Stepwise side-chain swaps in a nanobody designed against chorismate mutase

The target was chorismate mutase from Clostridiaceae, possibly a single domain of the protein.

Target sequence: MIAIRGATTIDTDTPVKIKEATVELMRELIAQNGLKPEKMISVLFTATKDICSAYPGKYLREELGITDVPILHFQEMDVQGALGLCIRVMIHYDASVPGTSVYLRKAKSLRPDLAGAAEDSQR

Starting nanobody, numbered sequentially along the chain like the target: EVQLVESGGGQVETGGSLRLSCQASGSTSNILMMAWFRQRPGKEREFVATIWLPGGSTTYGSSVKGRFTISRDNAKSTVYLQMNSLKPEDTAVYYCYAFSRRDSSWGQGTQVTVSS

Modelled complex:
């Protein structure tokens, strides 16, 4: 079992913006890792407290058809100076080779060391 | 549900070009995305390129961006990988991947060898 992480941001707390950002992030995680929905063990989302208009996991089910994976949502810690309007995800996945983390939009500032550097760790 | 067959691999000299094909069959209407991955000698499988079938958006791995192009032929459920300016480092087994709403599939792979 491995854990694969990602993060992204939105500009405004609306269901449409949450949907667009979540789908974009999940598309990149799936694409860059060749993920099989049936091998996903769990999907954990966090969102900063300034995001409250929808659950990101709703769009995983509705837009990507991933319906059999347990999904939990958490509020992110409210740390002073931390990146706001941020959605994070962790996927527990049935594999033995480390996955490639994906950081999009303003969330790229969280892991600047990962830009393109993880190609050799892909499944 | 979805079966994938790669073709077009072979040997080519540095600076040359190859075009890989991947034909999907079975439940192809459920496919949301197709991609190419590769496994270089002694390395883990790595991402090369994707195409999302609704909307046609594409992404590329940093080592191939600008040299490789993924495209599709919707009429035949086929995706292609055009590989230009090939380098010895591109030597690998190339795998087709399809992501569908409820499952995914991998092809058997096709060998690409780039000689110096």
């Amino acid at each position: 079992m491995i854990a694969i992480r990602g993060a992204t941001t939105i500009d405004t707390d609306t269901p449409v913006k949450i949907k667009e950002a979540t789908v974009e992030l999940m598309r990149e995680l799936i694409a860059q890792n060749g993920l099989k929905p049936e091998k996903m063990i769990s999907v954990l989302f966090t969102a900063t407290k300034d995001i409250c208009s929808a659950y990101p996991g709703k769009y995983l089910r509705e837009e990507l058809g991933i319906t059999d994976v347990p999904i939990l949502h958490f509020q992110e810690m409210d740390v002073q100076g931390a990146l706001g309007l941020c959605i994070r995800v962790m996927i527990h996945y049935d594999a033995s080779v480390p996955g490639t983390s994906v950081y999009l939009r303003k969330a790229k500032s969280l892991r600047p060391d990962l830009a393109g550097a993880a190609e050799d760790s892909q499944r | 549900e979805v079966q994938l067959v790669e073709s077009g691999g072979g040997q080519v000299e540095t600076g040359g070009s190859l075009r890989l094909s991947c034909q999907a069959s079975g439940s192809t209407s459920n496919i949301l995305m197709m991609a190419w991955f590769r496994q270089r000698p002694g390395k883990e499988r790595e991402f090369v390129a994707t195409i999302w079938l609704p909307g046609g958006s594409t992404t590329y791995g940093s080592s191939v961006k600008g040299r490789f192009t993924i495209s599709r032929d919707n009429a035949k459920s086929t995706v292609y990988l055009q590989m230009n300016s090939l380098k010895p480092e591109d030597t690998a087994v190339y795998y087709c991947y399809a992501f569908s709403r409820r499952d995914s599939s991998w092809g058997q792979g096709t060998q690409v060898t780039v000689s110096s």

Every structure here was predicted, and every outcome was computed from those structures, with nothing measured.

The first step, S104G in the nanobody's CDR3, ranked lower than the starting design. Neither could be placed reliably on the target, so no contact explained the difference. Glycine removes the side chain and loosens the backbone, which evidently did not help here. The start remained the best design so far.

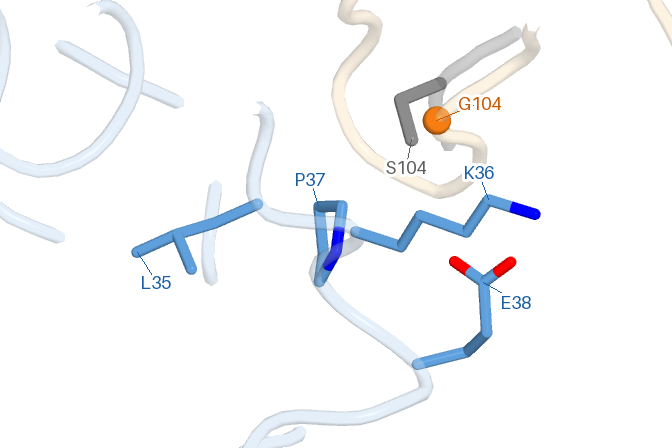
S104G near target Leu35, Lys36, Pro37 and Glu38, with the old side chain in gray, the new residue in orange and the target's residues in blue. Here and below, any dashes link polar atoms that lie close in one sampled model; only those that persist from model to model count as bonds in the text.

Combining T59I in CDR2 with S104R in CDR3 gave a design inferior by the score. Small hydroxyl-bearing residues gave way to a hydrophobic one and a long, positively charged one. The binding mode stayed uncertain and the two effects could not be separated. Neither swap was kept.

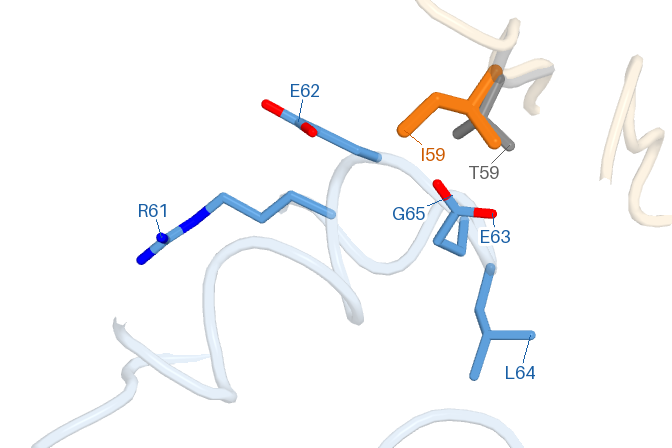
T59I with target Arg61 to Gly65, the old binder laid onto the new pose.

L32K, in CDR1, ranked lower and was discarded. It put a charge in place of a hydrophobic side chain, but without a dependable pose before or after, the decline could not be traced to any contact.

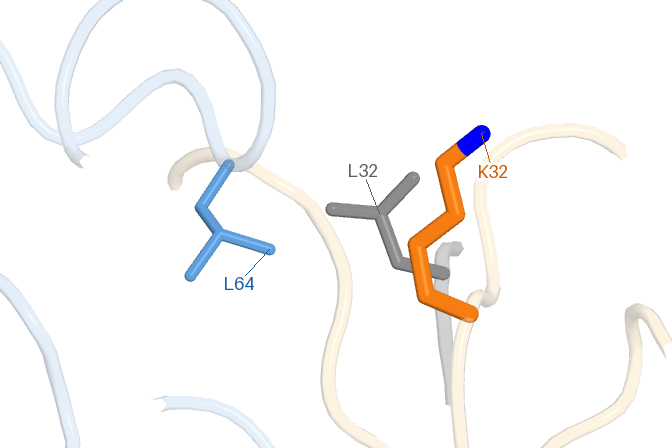
L32K beside target Leu64.

The next step paired T50L in CDR2 with R102A in CDR3, and the result ranked lower. One swap added hydrophobic bulk and the other removed a long, charged side chain. The complex remained poorly defined, leaving the responsible swap unknown, and both were dropped.

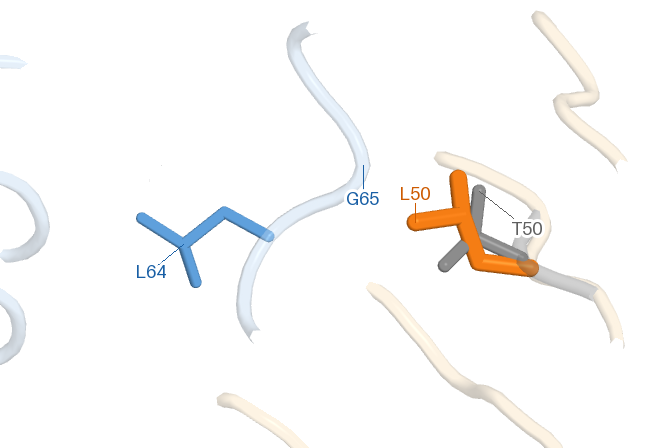
T50L with target Leu64 and Gly65, the old binder laid onto the new pose.

With D103H in CDR3, the ranking was essentially unchanged. Exchanging the negative charge for an imidazole ring did not settle the nanobody on the target, and Asp103 stayed.

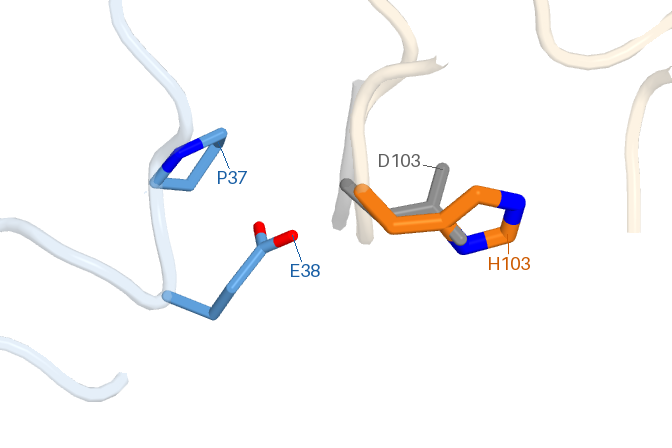
D103H near target Pro37 and Glu38.

F99L, also in CDR3, was inferior to the start by the score. Leucine is still hydrophobic but offers less surface than an aromatic ring. That may have mattered, although neither model was certain enough to show it. Phe99 was retained.

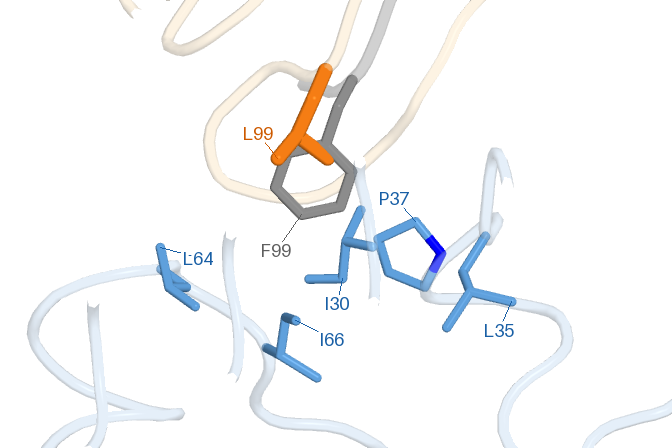
F99L among target Ile30, Leu35, Pro37, Leu64 and Ile66.

The CDR3 swap S104A ranked far higher and became the best design so far. Where the serine version had lacked a reliable pose, the nanobody now adopted one, with Ala104 resting against target Lys36. A methyl group can pack on the hydrocarbon part of a lysine without bringing a hydroxyl that needs a partner. Since glycine had fared worse than serine, the position appeared to favor a small nonpolar side chain over having none.

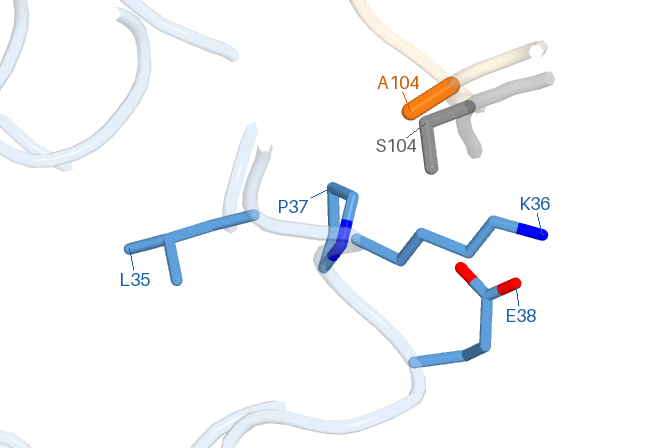
S104A beside target Leu35, Lys36, Pro37 and Glu38.

On that background, R102G in CDR3 proved far superior by the score and was carried forward. Arg102 had made no consistent contact with the target, whereas Gly102 formed a main-chain hydrogen bond to the backbone of target Leu64. Glycine's small size and conformational freedom probably let the loop approach closely enough for the backbones to pair. The earlier alanine here had come with another swap and before Ala104, so it was not a direct comparison.

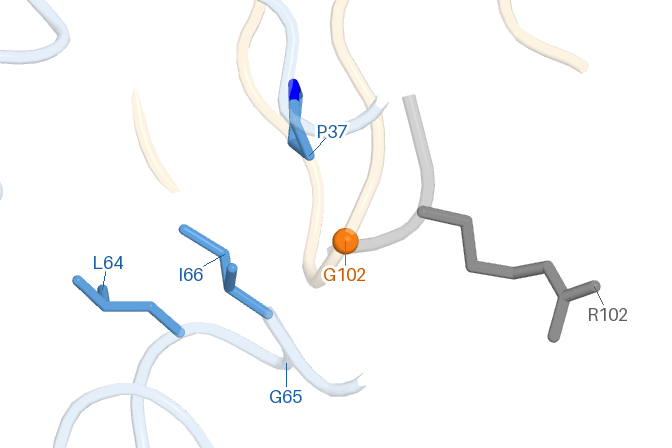
R102G with target Pro37, Leu64, Gly65 and Ile66.

S57W in CDR2 together with F99P in CDR3 ranked far lower, and the pair was rejected. In the best design so far, Ser57 hydrogen-bonded to target Arg27, and Phe99 lay against a hydrophobic patch of target Ile30, Pro37, Leu64 and Ile66. The variant had no well-defined pose. Proline could hardly cover that patch and would constrain the backbone, making it a plausible cause, but the bulky tryptophan may also have contributed.

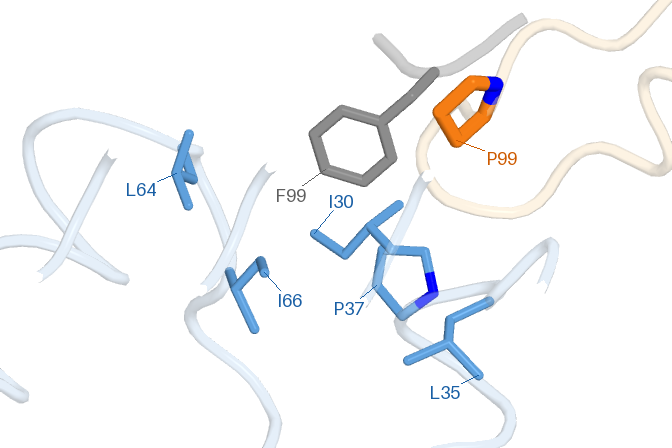
F99P among target Ile30, Leu35, Pro37, Leu64 and Ile66.

The CDR2 swaps T50F and S57G ranked higher, and both entered the best design so far. Thr50 had touched target Ala31, while the larger Phe50 covered Glu28 as well. Gly57 gave up the serine's hydrogen bond to target Arg27 and only grazed Gln122 and Arg123. Elsewhere, nanobody Met33 gained contact with target Arg27, and nanobody Trp52 with target Val23. Broader packing along this helix seemed to outweigh the lost bond, though the gain could not be assigned to either swap alone.

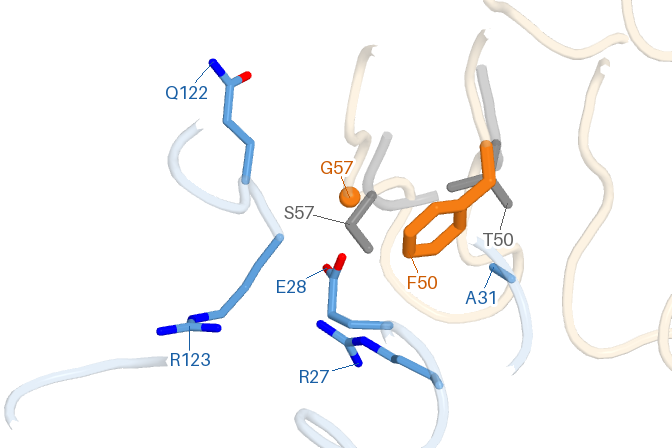
T50F and S57G with target Arg27, Glu28, Ala31, Gln122 and Arg123.

Y97P, at the base of CDR3, ranked far lower and was not kept. Tyr97 had lain against the target loop at Gly34 and Leu35 and hydrogen-bonded to the Leu35 backbone. With proline, the binding mode became uncertain. The likely cause was loss of a side chain that provided both packing and a polar anchor, perhaps compounded by proline distorting the nanobody's strand.

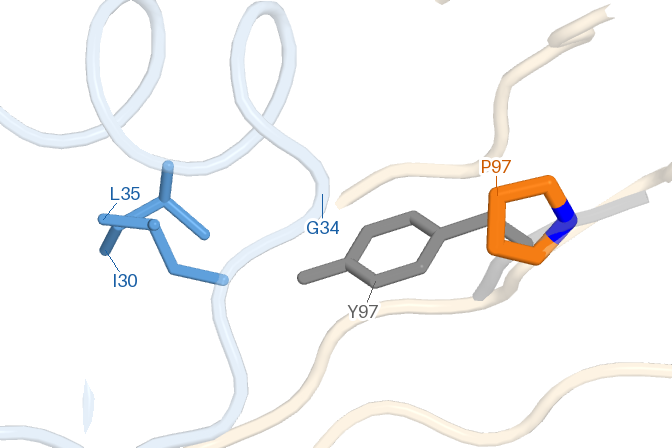
Y97P near target Ile30, Gly34 and Leu35, the variant laid onto the earlier design's pose.

A104E in CDR3 was far inferior by the score, and alanine stayed. The contact between Ala104 and target Lys36 disappeared along with any reliable pose. Although glutamate might have been expected to pair with the lysine, the result suggested a close-fitting spot with little tolerance for a longer, charged group. That reading agreed with alanine having fared best among the residues tried here.

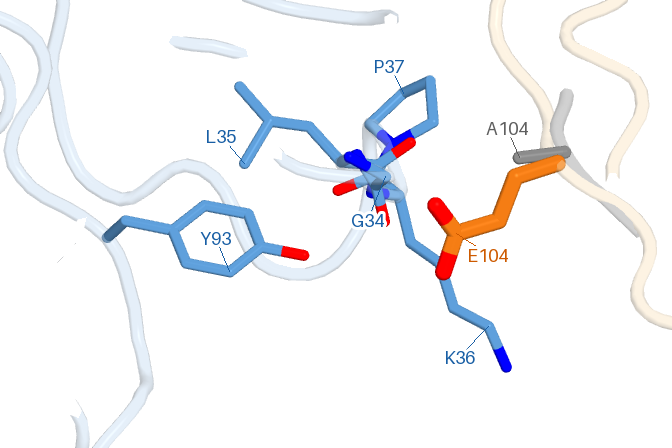
A104E with target Gly34 to Pro37 and Tyr93, the variant laid onto the earlier design's pose.

Introducing M33D in CDR1 and F50R in CDR2 produced a design that ranked far lower. Met33 had packed against target Arg27, Ile30 and Ala31, and Phe50 against Glu28 and Ala31. The new charges were nominally complementary to Arg27 and Glu28, yet no stable placement emerged. This helix face probably needed nonpolar cover more than charge pairing, although the two swaps were not tested separately. Both were discarded.

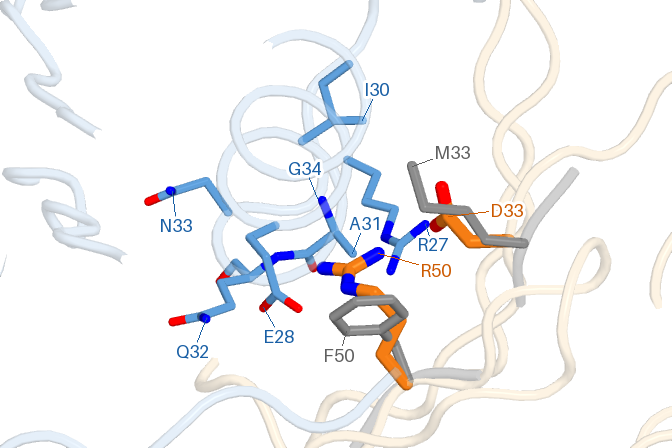
F50R and M33D along target Arg27, Glu28 and Ile30 to Gly34, the variant laid onto the earlier design's pose.

The CDR3 swap D103N ranked about level with the best design so far. Asp103 had sat near target Glu38, a potentially repulsive pairing. Neutral Asn103 removed that pairing and just brushed target Pro37, while nanobody Thr59 gained packing on target Glu28. As with histidine earlier, losing the charge brought no clear benefit, suggesting that the repulsion cost little. The swap was not adopted.

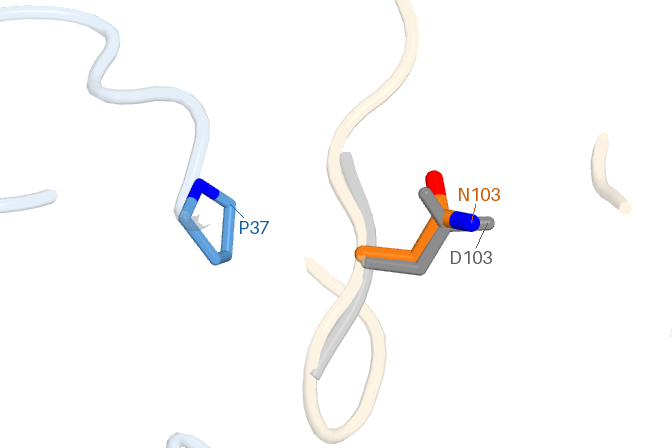
D103N beside target Pro37.

Y97N and R101S, made together in CDR3, were far inferior by the score and were dropped. Besides the Tyr97 contacts with target Gly34 and Leu35, this step removed Arg101, which had hydrogen-bonded to the backbone of target Glu62 and Glu63 and packed against Gly65. Arginine is well suited to reaching the exposed carbonyls at a helix end. The shorter replacements gave no trustworthy pose, but the contribution of each could not be resolved.

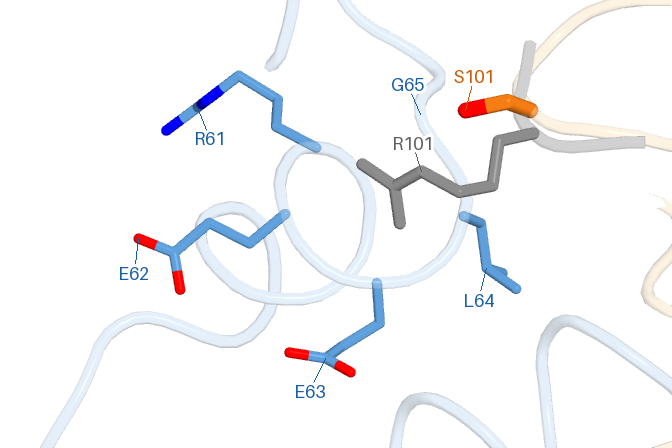
R101S near target Arg61 to Gly65, the variant laid onto the earlier design's pose.

W52R in CDR2 ranked lower, so tryptophan was retained. Trp52 had spanned two target helices by touching Val23, Arg27 and Leu64. Arg52 kept only the contact with Arg27, placing positive charges close together, and nanobody Arg101 lost its packing on target Gly65. Reduced hydrophobic coverage and charge repulsion probably both contributed.

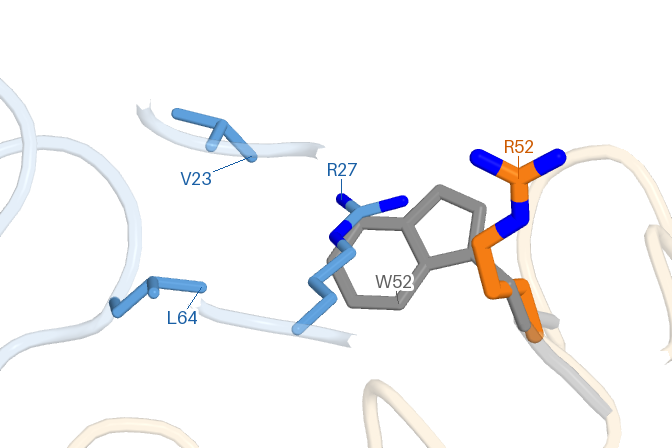
W52R with target Val23, Arg27 and Leu64.

By the score, the CDR2 swap G57P was inferior, and it was set aside. Gly57 had made only glancing contact with target Gln122 and Arg123, whereas Pro57 packed against Arg27. The contacts therefore did not explain the decline. Proline's rigid backbone may have suited this part of CDR2 less well than flexible glycine.

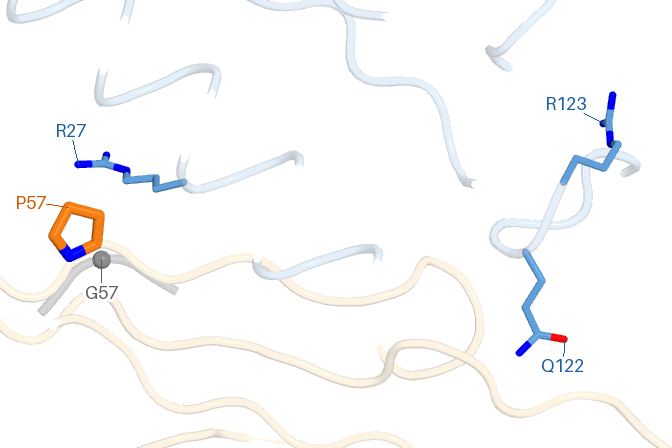
G57P near target Arg27, Gln122 and Arg123.

A step combining L32I in CDR1 with G102D in CDR3 ranked far lower and was not carried forward. Leu32 had packed against target Leu64, which Ile32 scarcely reached. Asp102 lost the glycine's backbone hydrogen bond to Leu64 and brought its negative charge near target Asp68. Nanobody Phe50 gained contact with target Gln32, but Trp52 lost target Val23 and Phe99 lost target Leu64. The interface around Leu64 thus appeared to loosen, with either swap a possible cause.

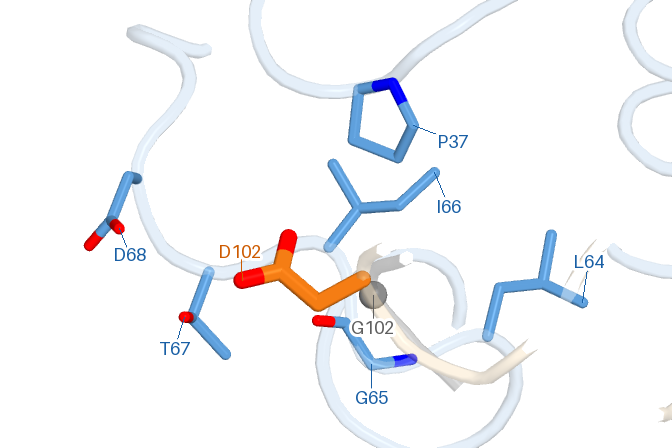
G102D with target Pro37 and Leu64 to Asp68.

G56L in CDR2 with Y97S in CDR3 ranked far lower, leaving the best design so far unchanged. Gly56 had made no lasting target contact, while Tyr97 had supplied packing on target Gly34 and Leu35 and a hydrogen bond to the Leu35 backbone. The variant could not be placed with confidence. Serine was presumably too short to stand in, consistent with the pose being lost in every tested replacement of Tyr97, though an effect of Leu56 on CDR2 could not be excluded.

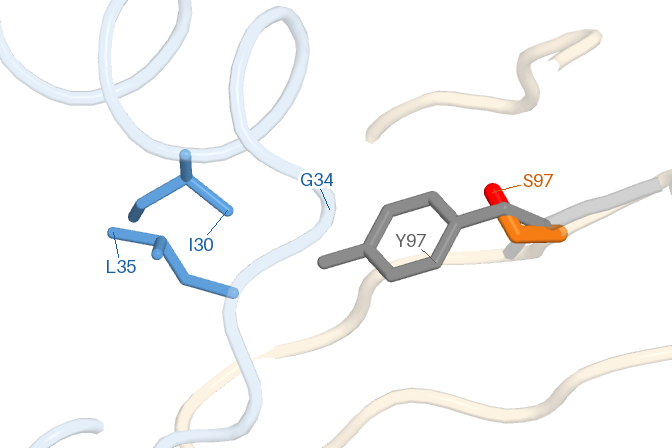
Y97S near target Ile30, Gly34 and Leu35, the variant laid onto the earlier design's pose.

The best design overall carried T50F, S57G, R102G and S104A. It ranked far higher than the start and had a confidently predicted interface.

Final nanobody sequence: EVQLVESGGGQVETGGSLRLSCQASGSTSNILMMAWFRQRPGKEREFVAFIWLPGGGTTYGSSVKGRFTISRDNAKSTVYLQMNSLKPEDTAVYYCYAFSRGDASWGQGTQVTVSS

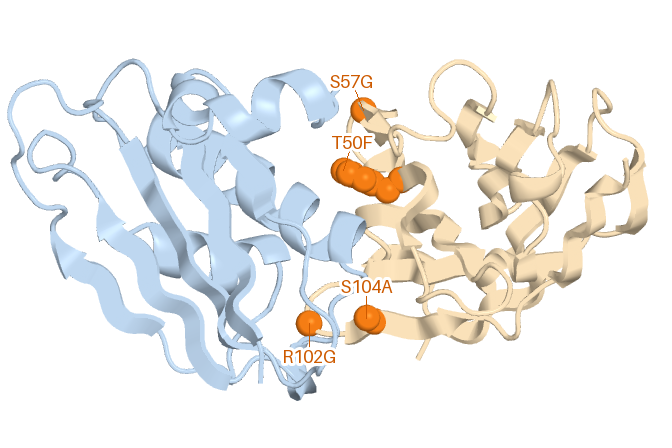
The whole final complex, with the target in pale blue, the nanobody in pale orange and the side chains that differ from the start as orange spheres.

The predictions favored a binder that covered the target helix from Val23 to Asn33, the following loop, and the region around Leu64 with hydrophobic and aromatic side chains. In the nanobody, Met33 and Phe50 lay over target Ala31, Trp52 bridged target Val23, Arg27 and Leu64, Leu32 met target Leu64, and Phe99 covered target Ile30, Pro37, Leu64 and Ile66. Nanobody framework residues Phe37, Phe47 and Trp106 extended this packing along target Ala31 to Gly34, although they were never varied.

The favored polar contacts were largely with the target's backbone, made by nanobody Tyr97 to Leu35, Arg101 to Glu62 and Glu63, and Gly102 to Leu64. Nanobody Thr59 also hydrogen-bonded to target Glu28, and framework Lys65 formed a salt bridge with target Glu119, but neither was tested alone. The largest gains came from small CDR3 residues, alanine at 104 and glycine at 102. Glycine was preferred to proline at 57, and position 103 was largely indifferent to the residues tried.

The predictions disfavored replacing Tyr97, shrinking Phe99 and placing a positive charge at position 52 beside target Arg27. Variants with proline at nanobody position 57, 97 or 99, or with a new charge at 32, 33, 50, 102 or 104, also ranked lower, though several carried a second swap. Even next to charged target residues, close nonpolar packing and backbone hydrogen bonds were favored over adding an opposite charge.